Student: The target is a nucleoid-associated protein from Lutibacter.

Its sequence is: MFGDLSEMMTKLKEAQVKIEETKKRLDTVLIDDEAGNGNIKVTVTANGIIKNISISENLKDREEIEDYLIIALNKSLQKASEIRENELAQAAKNGMPNIPGLDLLD

The starting antibody Fv, numbered sequentially along each chain, is: VH: EVQLLESGGGLVQPGGSLRLSCAASGFIISEGTASWVRQAPGKGLELVSDISSALDGSATYYSDSVKDRFTISRDDSKNTLYLQMNSLRAEDTAVYYCTVMFPLGRVYWGQGTLVTVSS VL: DIQLTQSPSSLSASVGDRVTITCRASQSLYKYGDNKLHWYQQKPGKAPKLLIYRASRLQSGVPSRFSGSGSGTDFTLTISSLQPEDFATYYCQHYKSRPWTFGGGTKVEIK

Modelled complex:
């Protein structure tokens, strides 16, 4: 297992590289979402960075705008988090050697 | 216009069952927390049950007085909130209001539906 | 659970009087930058009507004689010049954490 330890260290480093590559790619994965029958639309990246907010001129009440903005952003950010977690877990599995018990990454 | 319209109230004997409905229009009910609030004759307001927004996982809550007897549900395709009330007791006699609250506190109320439990 | 204590339970006042109703919470209602407290007006046979949200913000369409103040555990609803149509029962409600509870109510009678 010592020669295997050196090979395992190399595989772990390769997994780290794939994870970092995936993090960078996730900046280009966009999630669009909406609230209030489409009167508020948002776009975020899978890394949770807000890229756009669009508010319909039909919404004039500040309180209504604020409520729907929270709803739309949280919906999109929750989806982004789920995508990010799944993609990073897959990147870690694809870069890892087959070690018994290493099936715990989600 | 925004509207919450309750229905299904009436007179029922102890041990009986009723299903209340609350149809929402002018907004999407699953974007807020939907609740049933009741008021017994001459008494104050009491939270009966709620269901959180779809984003918050549609988690349900029941007051101790109705737990295991009442079931809250929401049908998003019909934009409607329900309360299934089983094993009704005299102390369940009240006006039942449907209410929906948004994250920063904007709230809508229905007009209420009367439930009378009497032998 | 958070308990809300309203006082007084009832009061009588004349048209034009300044009326003050208090709501005390058993723990702070401050969360996410706001106090999670509503004030309602309820007239006989009607659903509660929102007057004040987030402790101090006046709901659209509510007369400016109504105001809310306070933070943390101590809150006040004020009617600066009582009008005949203000005969009603007033409730506070918190929504900081489940269960959301109401105060016991304050009945306002006009003399």
């Amino acid at each position: 297992m010592f020669g295997d330890l050196s090979e395992m260290m190399t595989k772990l480093k390769e997994a780290q590289v794939k994870i970092e590559e995936t993090k960078k790619r996730l900046d280009t994965v966009l999630i669009d979402d909406e609230a209030g029958n489409g009167n508020i639309k948002v776009t975020v990246t899978a890394n949770g960075i807000i890229k756009n907010i669009s508010i319909s001129e039909n919404l004039k009440d500040r309180e209504e705008i604020e409520d729907y903005l929270i709803i739309a952003l949280n919906k999109s950010l929750q989806k982004a988090s789920e995508i990010r977690e799944n993609e990073l877990a897959q990147a870690a599995k694809n870069g890892m050697p087959n070690i018994p018990g290493l099936d715990l990454l989600d | 216009e925004v509207q919450l319209l309750e229905s299904g109230g009436g007179l029922v004997q102890p041990g009986g069952s009723l299903r209340l409905s609350c149809a929402a229009s002018g907004f999407i009910i699953s974007e807020g927390t939907a609740s049933w609030v009741r008021q017994a004759p001459g008494k104050g307001l009491e939270l009966v049950s709620d269901i959180s927004s779809a984003l918050d996982g549609s988690a349900t809550y029941y007051s101790d007085s109705v737990k295991d007897r009442f079931t809250i549900s929401r049908d998003d395709s019909k934009n409607t909130l329900y309360l299934q009330m089983n094993s009704l007791r005299a102390e369940d006699t009240a006006v039942y209001y449907c209410t929906v609250m948004f994250p920063l506190g904007r709230v809508y109320w229905g007009q209420g539906t009367l439930v009378t439990v009497s032998s | 659970d958070i308990q809300l204590t309203q006082s007084p339970s009832s009061l009588s006042a004349s048209v034009g009087d300044r009326v003050t109703i208090t709501c005390r919470a058993s723990q702070s209602l401050y969360k996410y930058g706001d106090n999670k407290l509503h004030w309602y007006q309820q007239k006989p046979g009607k659903a509660p009507k929102l007057l004040i949200y987030r402790a101090s913000r006046l709901q659209s369409g509510v007369p400016s004689r109504f105001s809310g103040s306070g933070s943390g555990t101590d809150f006040t609803l004020t009617i600066s010049s009582l009008q005949p149509e203000d005969f009603a029962t007033y409730y506070c409600q918190h929504y900081k954490s489940r269960p959301w509870t109401f105060g016991g109510g304050t009945k306002v009678e006009i003399k």

Tutor: Every structure and outcome here is a computed prediction, with no laboratory measurement behind it.

Student: In the first trial, which direction does binding move with heavy-chain P103W/L104Y?

Tutor: Sharply downward, in the prediction. In the starting CDR-H3 loop, P103 rests against target D67, I70 and I71, while L104 touches target E66 and I70 and makes a backbone hydrogen bond with D67. The variant cannot be placed reliably on the target. The aromatic rings may be too bulky, but this trial cannot separate their effects.

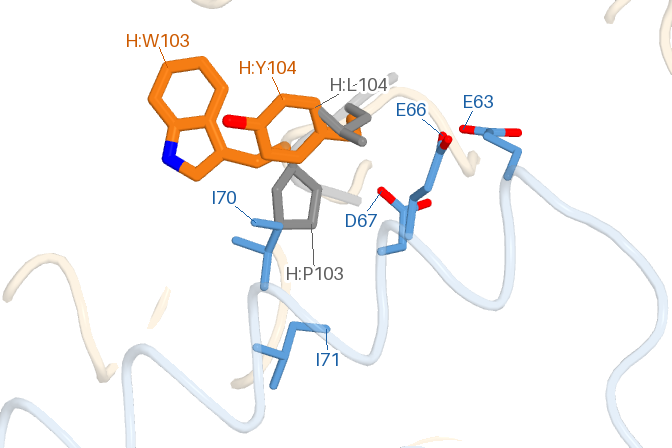
Heavy-chain P103W/L104Y is shown near target E66, D67, I70 and I71, with old side chains gray, new ones orange and target residues blue. Dashes in these pictures mark polar contacts in a single prediction; a bond that most other predictions lack is treated as absent in the text.

Student: Where does heavy-chain E31Y/L55T stand relative to the best design so far?

Tutor: Far behind the starting design in predicted binding. E31, in CDR-H1, lies against target A35 and I71 and hydrogen-bonds to the backbone of target G36. L55, in CDR-H2, meets target N74, K75 and Q78. With both replaced, no dependable binding arrangement emerges, and either mutation could be responsible.

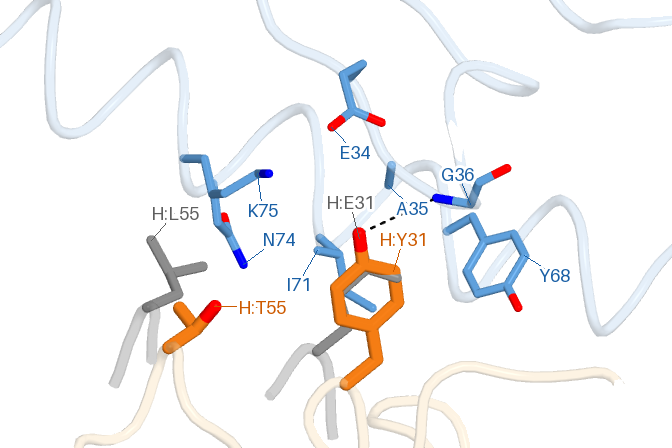
Heavy-chain E31Y/L55T is shown with target A35, G36, I71, N74 and K75.

Student: Does heavy-chain R106K improve recognition of the target?

Tutor: No, predicted recognition worsens. This CDR-H3 arginine contacts target E64 and forms a salt bridge with D67. Lysine pairs with target D61 instead, though it touches E63 and D67 and makes backbone hydrogen bonds with them. Heavy-chain P103 also loses contact with target D67. Where the positive charge lands seems to matter.

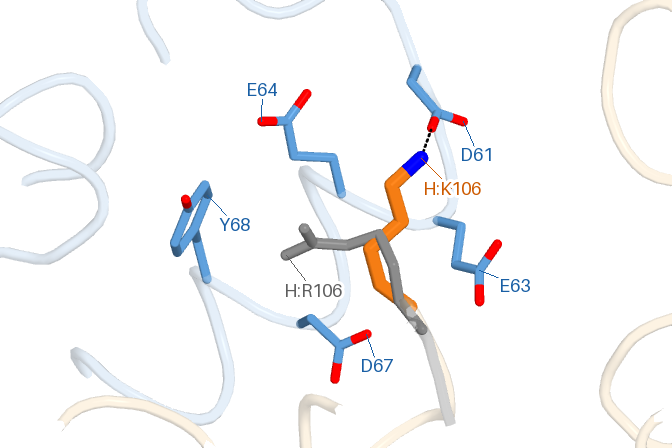
Heavy-chain R106K appears beside target D61, E63, E64 and D67.

Student: Which way does binding move with heavy-chain E31S?

Tutor: Steeply downward, as modelled, with no trustworthy placement on the target. Serine is shorter than glutamate and uncharged, so it may be unable to maintain the hydrogen bond to target G36 or the packing against A35 and I71.

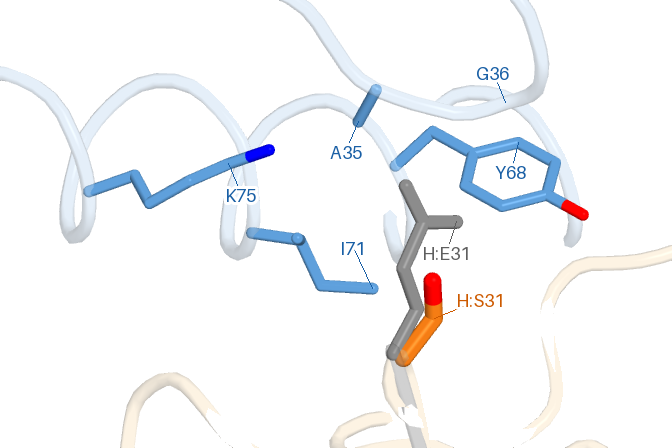
Heavy-chain E31S is laid onto the earlier design's pose, near target A35, G36 and I71.

Student: How does heavy-chain P103Y with light-chain R57Y compare with the best design so far?

Tutor: It is predicted to fall far behind. The proline sits against target D67, I70 and I71, whereas the CDR-L2 arginine only grazes target E66. The variant's position is too uncertain to read new contacts. Losing the more closely engaged proline is a plausible cause, though the pairing leaves that open.

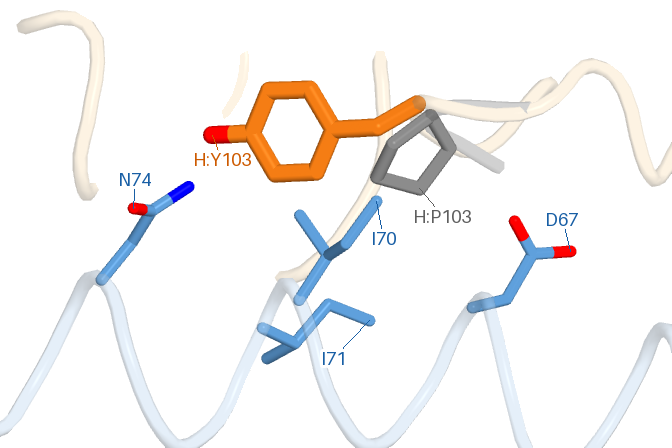
Heavy-chain P103Y is drawn with target D67, I70, I71 and N74.

Student: Does heavy-chain P103A confer improved recognition?

Tutor: No, computed recognition is much worse, and no convincing complex forms. Alanine is small, so excess bulk cannot explain every loss at this position. Proline's ring restricts the backbone, and it probably shapes CDR-H3 while fitting against target I70 and I71.

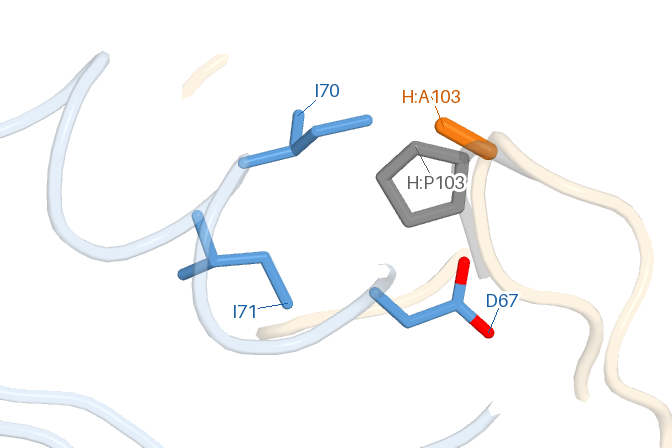
Heavy-chain P103A appears with target D67, I70 and I71.

Student: Which direction does binding take with heavy-chain L55P?

Tutor: Neither; predicted binding stays about flat. Leucine reaches target N74, K75 and Q78, while proline touches only K75. The position apparently tolerates a smaller nonpolar residue, but the mutation is not carried forward.

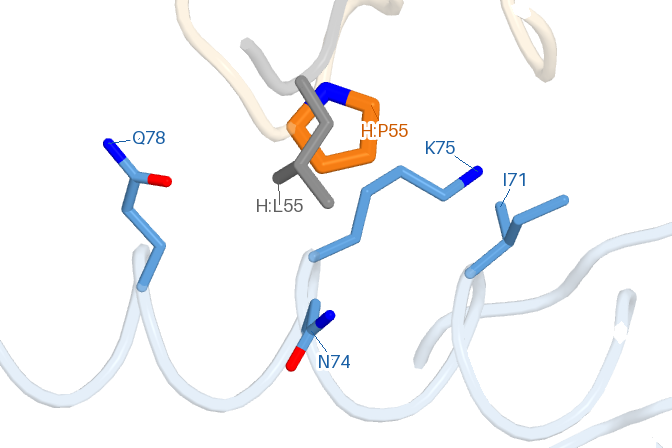
Heavy-chain L55P is shown beside target N74, K75 and Q78.

Student: Where does heavy-chain F102R stand against the best design so far?

Tutor: Behind it, according to the prediction. The CDR-H3 phenylalanine lies against target D67, Y68 and I71. Arginine trades that packing for a salt bridge with D67. Heavy-chain E31 also loses target A35 and G36, and heavy-chain P103 loses target D67. A charge pair seems a poor substitute for a ring on this partly hydrophobic patch.

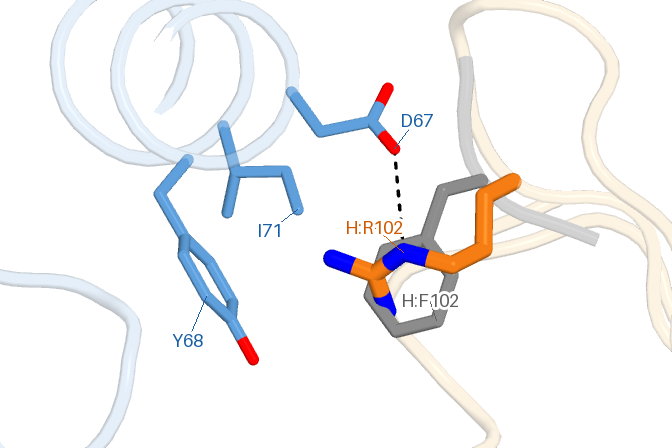
Heavy-chain F102R is drawn near target D67, Y68 and I71.

Student: Does heavy-chain L104F improve recognition?

Tutor: No, modelled recognition worsens greatly. Leucine fits against target E66 and I70, with a backbone hydrogen bond to D67, but the variant has no reliable bound position. Both side chains are hydrophobic, which suggests that the broad, rigid ring is a poor shape for this spot.

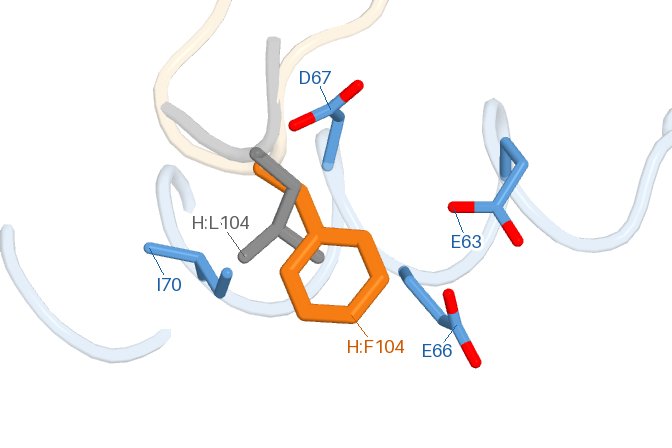
Heavy-chain L104F appears beside target E63, E66, D67 and I70.

Student: Which way does binding move with heavy-chain L55F/L104I?

Tutor: Upward in the prediction, making this the best design so far. Heavy-chain F55 keeps leucine's contacts with target N74, K75 and Q78. Heavy-chain I104 retains the backbone hydrogen bond to target D67 and now lies against E63, E66 and D67, leaving I70. Heavy-chain R106 also gains contact with target E63. Isoleucine's branching may seat the loop better, or phenylalanine may cover the helix more fully. Neither is isolated, and both carry forward.

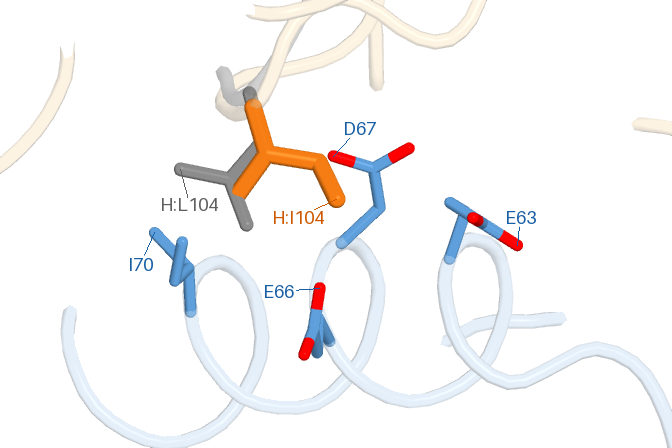
Heavy-chain L104I is shown with target E63, E66, D67 and I70.

Student: Where does light-chain R54E/R57L stand relative to that design?

Tutor: Far behind in computed binding, without a credible placement. Light-chain R54, in CDR-L2, forms a salt bridge with target E66, while light-chain R57 has no lasting contact. Glutamate would put a negative charge opposite target E66, a likely source of repulsion, although the second mutation may contribute.

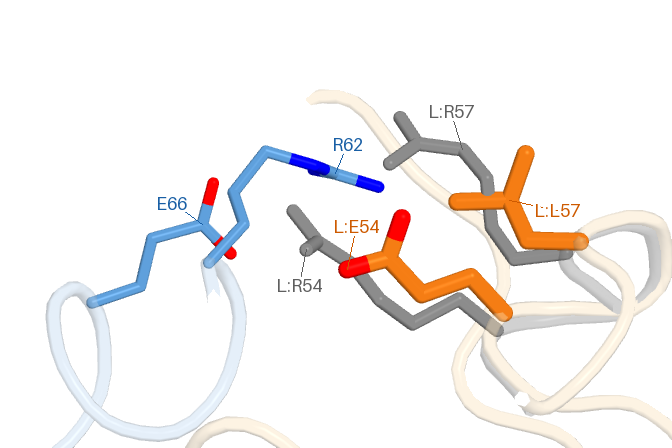
Light-chain R54E/R57L is laid onto the earlier design's pose, near target R62 and E66.

Student: Does heavy-chain V107T confer improved recognition?

Tutor: Yes, predicted recognition improves, and the mutation joins the best design so far. Neither valine nor threonine at this CDR-H3 position touches the target consistently, so contacts do not explain the gain. Threonine has a similar shape with a hydroxyl replacing a methyl, which might influence the loop indirectly.

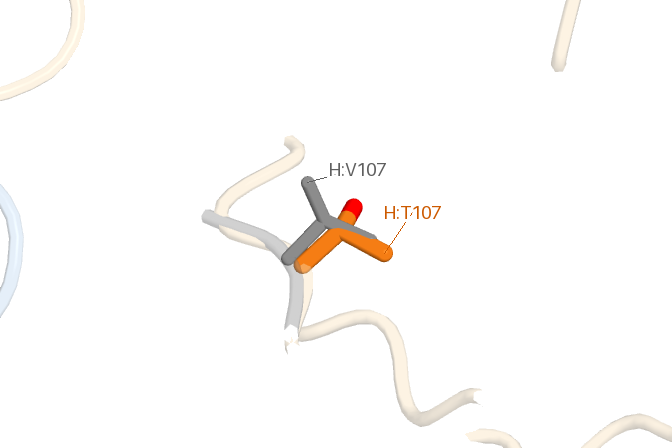
Heavy-chain V107T is shown with no target residue close enough to draw.

Student: Which direction does binding move with light-chain Y32D?

Tutor: Nowhere much; it is predicted to stay level. This CDR-L1 position has no persistent target contact as either tyrosine or aspartate, which may be why such different chemistry is tolerated. The tyrosine stays.

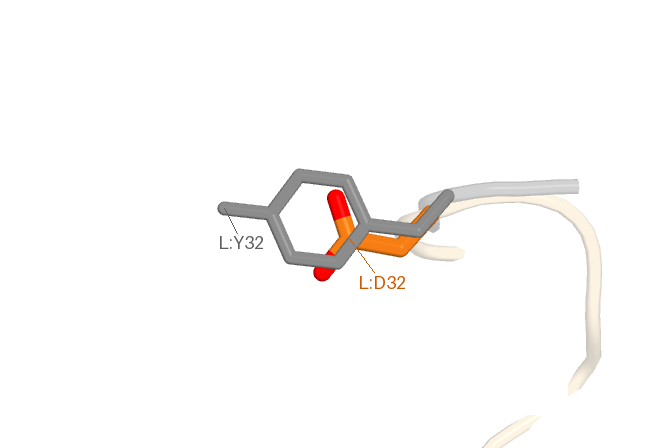
Light-chain Y32D appears without target residues, as none is near enough to draw.

Student: Where does heavy-chain R106F stand against the best design so far?

Tutor: Far behind, as modelled. Phenylalanine touches target D61, E63, E64 and D67 and makes backbone hydrogen bonds with E63 and D67, but arginine's salt bridge to D67 is gone. Target E63 also loses its contact with heavy-chain I104 and its hydrogen bond with light-chain Y53. New interactions, including a salt bridge from heavy-chain E31 to target K75, apparently cannot compensate for putting a neutral ring among acidic residues.

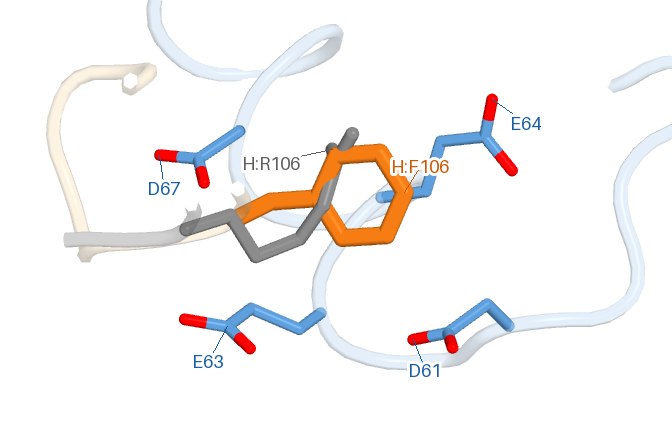
Heavy-chain R106F is drawn with target D61, E63, E64 and D67.

Student: Does heavy-chain E31Q improve recognition?

Tutor: No, predicted recognition drops sharply, and the bound arrangement becomes uncertain. The glutamate sits near target E34, so removing its charge might look helpful. Yet glutamine, of nearly equal size, does not replace it. Perhaps the hydrogen bond to the backbone of target G36 depends on a carboxylate, which would also fit the serine result.

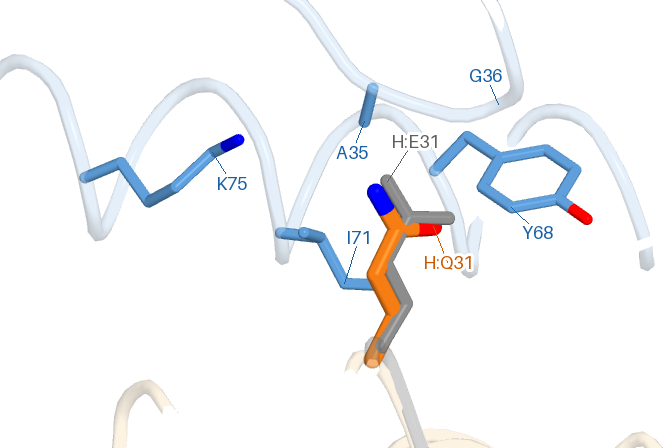
Heavy-chain E31Q is laid onto the earlier design's pose, beside target A35, G36 and I71.

Student: Which way does binding go with heavy-chain F102R plus light-chain S60E?

Tutor: Far downward, in the prediction. The arginine forms a salt bridge with target D67 and a hydrogen bond with Y68, but lacks phenylalanine's contact with I71. Heavy-chain I28 loses target N37, and heavy-chain E31 loses target A35 and G36. In CDR-L2, serine has no regular contact, whereas glutamate approaches the like-charged target D61, which also gains a salt bridge with heavy-chain R106. Both mutations may hurt, but F102R alone belongs to an earlier background, so their shares are unclear.

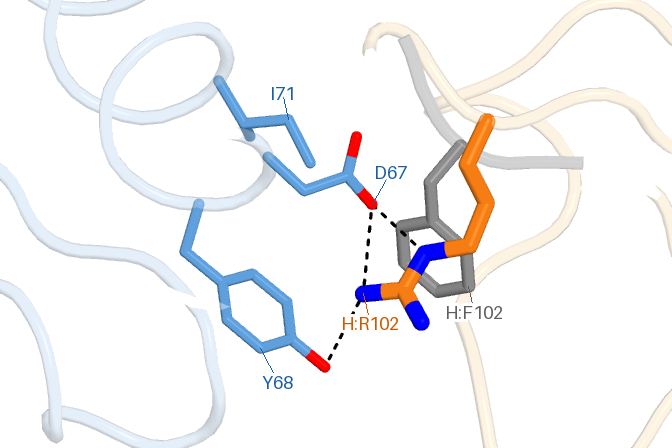
Heavy-chain F102R appears alongside target D67, Y68 and I71.

Student: How does heavy-chain F55E stand relative to the best design so far?

Tutor: Behind it in expected binding. Glutamate still touches target N74 and K75 but loses Q78, and it forms no salt bridge with the lysine. Since proline also gives up target Q78 with little effect, the cost here may come from replacing a broad nonpolar surface with a charge.

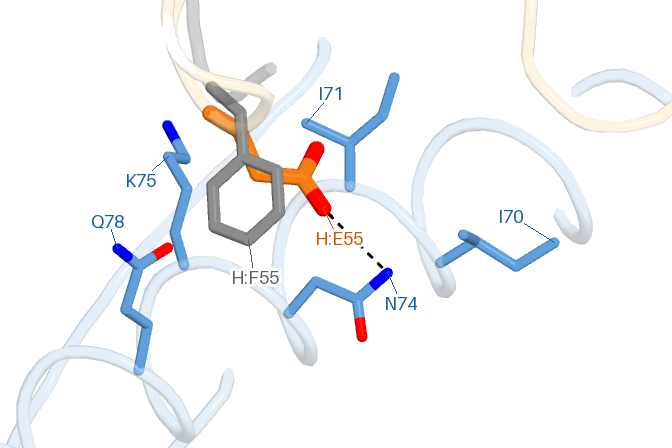
Heavy-chain F55E is shown near target N74, K75 and Q78.

Student: Does light-chain Y53N confer improved recognition?

Tutor: Yes, computed recognition improves, and the mutation is kept. This framework tyrosine both leans on target E63 and hydrogen-bonds to it; asparagine keeps only the hydrogen bond. Target E63 then gains a salt bridge with light-chain R54 and a hydrogen bond with light-chain Q59. The smaller side chain plausibly gives those neighbours room to reach it.

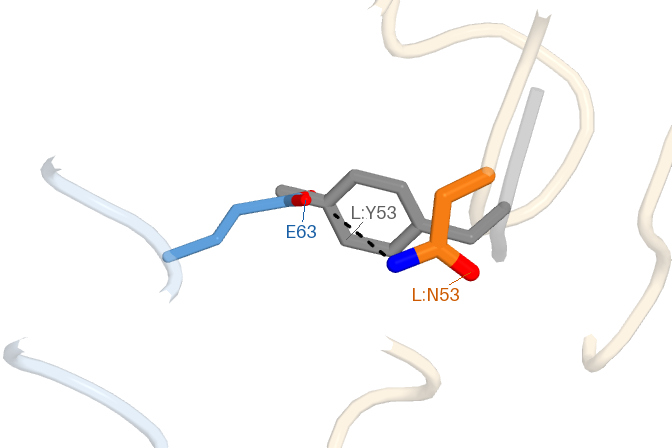
Light-chain Y53N is drawn beside target E63.

Student: Which design is best overall?

Tutor: The one combining heavy-chain L55F/L104I/V107T with light-chain Y53N. Its predicted binding is far better than the starting design's, with moderate confidence in the modelled interface.

Its sequence is: VH: EVQLLESGGGLVQPGGSLRLSCAASGFIISEGTASWVRQAPGKGLELVSDISSAFDGSATYYSDSVKDRFTISRDDSKNTLYLQMNSLRAEDTAVYYCTVMFPIGRTYWGQGTLVTVSS VL: DIQLTQSPSSLSASVGDRVTITCRASQSLYKYGDNKLHWYQQKPGKAPKLLINRASRLQSGVPSRFSGSGSGTDFTLTISSLQPEDFATYYCQHYKSRPWTFGGGTKVEIK

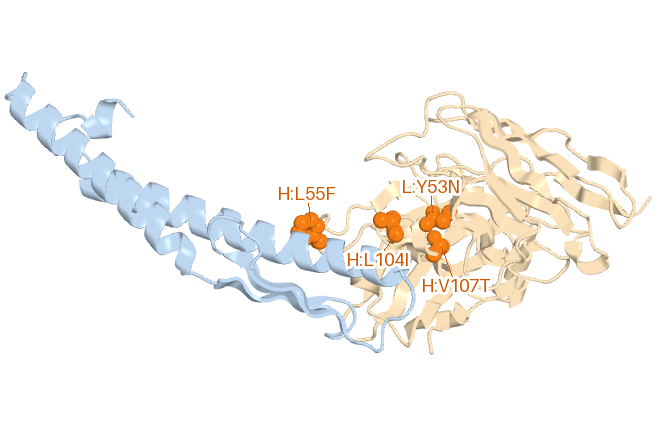
The whole final complex shows the target in pale blue and the binder in pale orange, with side chains that differ from the start as orange spheres.

Student: What does this target want from a binder?

Tutor: The predictions favor well-placed positive charges and hydrogen-bond donors against the acidic helical surface formed by target E63, E64, E66 and D67. That means arginine at heavy-chain 106 for target D67, arginine at light-chain 54 for target E63 and E66, and the amides of light-chain N53 and Q59 around target E63.

Along the same helix, they favor closely fitted nonpolar residues: heavy-chain F102 against target Y68 and I71, heavy-chain P103 against target I70 and I71, and a branched aliphatic side chain at heavy-chain 104. Heavy-chain 55 is more forgiving, with phenylalanine favored in combination with heavy-chain I104. Glutamate is preferred at heavy-chain 31, by the target's G36 loop, and threonine at heavy-chain 107 helps without steady contact.

The predictions argue against aromatic rings at heavy-chain 104 or 106, arginine at heavy-chain 102, glutamate at heavy-chain 55, replacing heavy-chain P103, and probably new acidic residues facing the target's acidic patch. Even conservative mutations such as heavy-chain E31Q and R106K weaken predicted binding, so matching only size or only charge appears insufficient at those positions.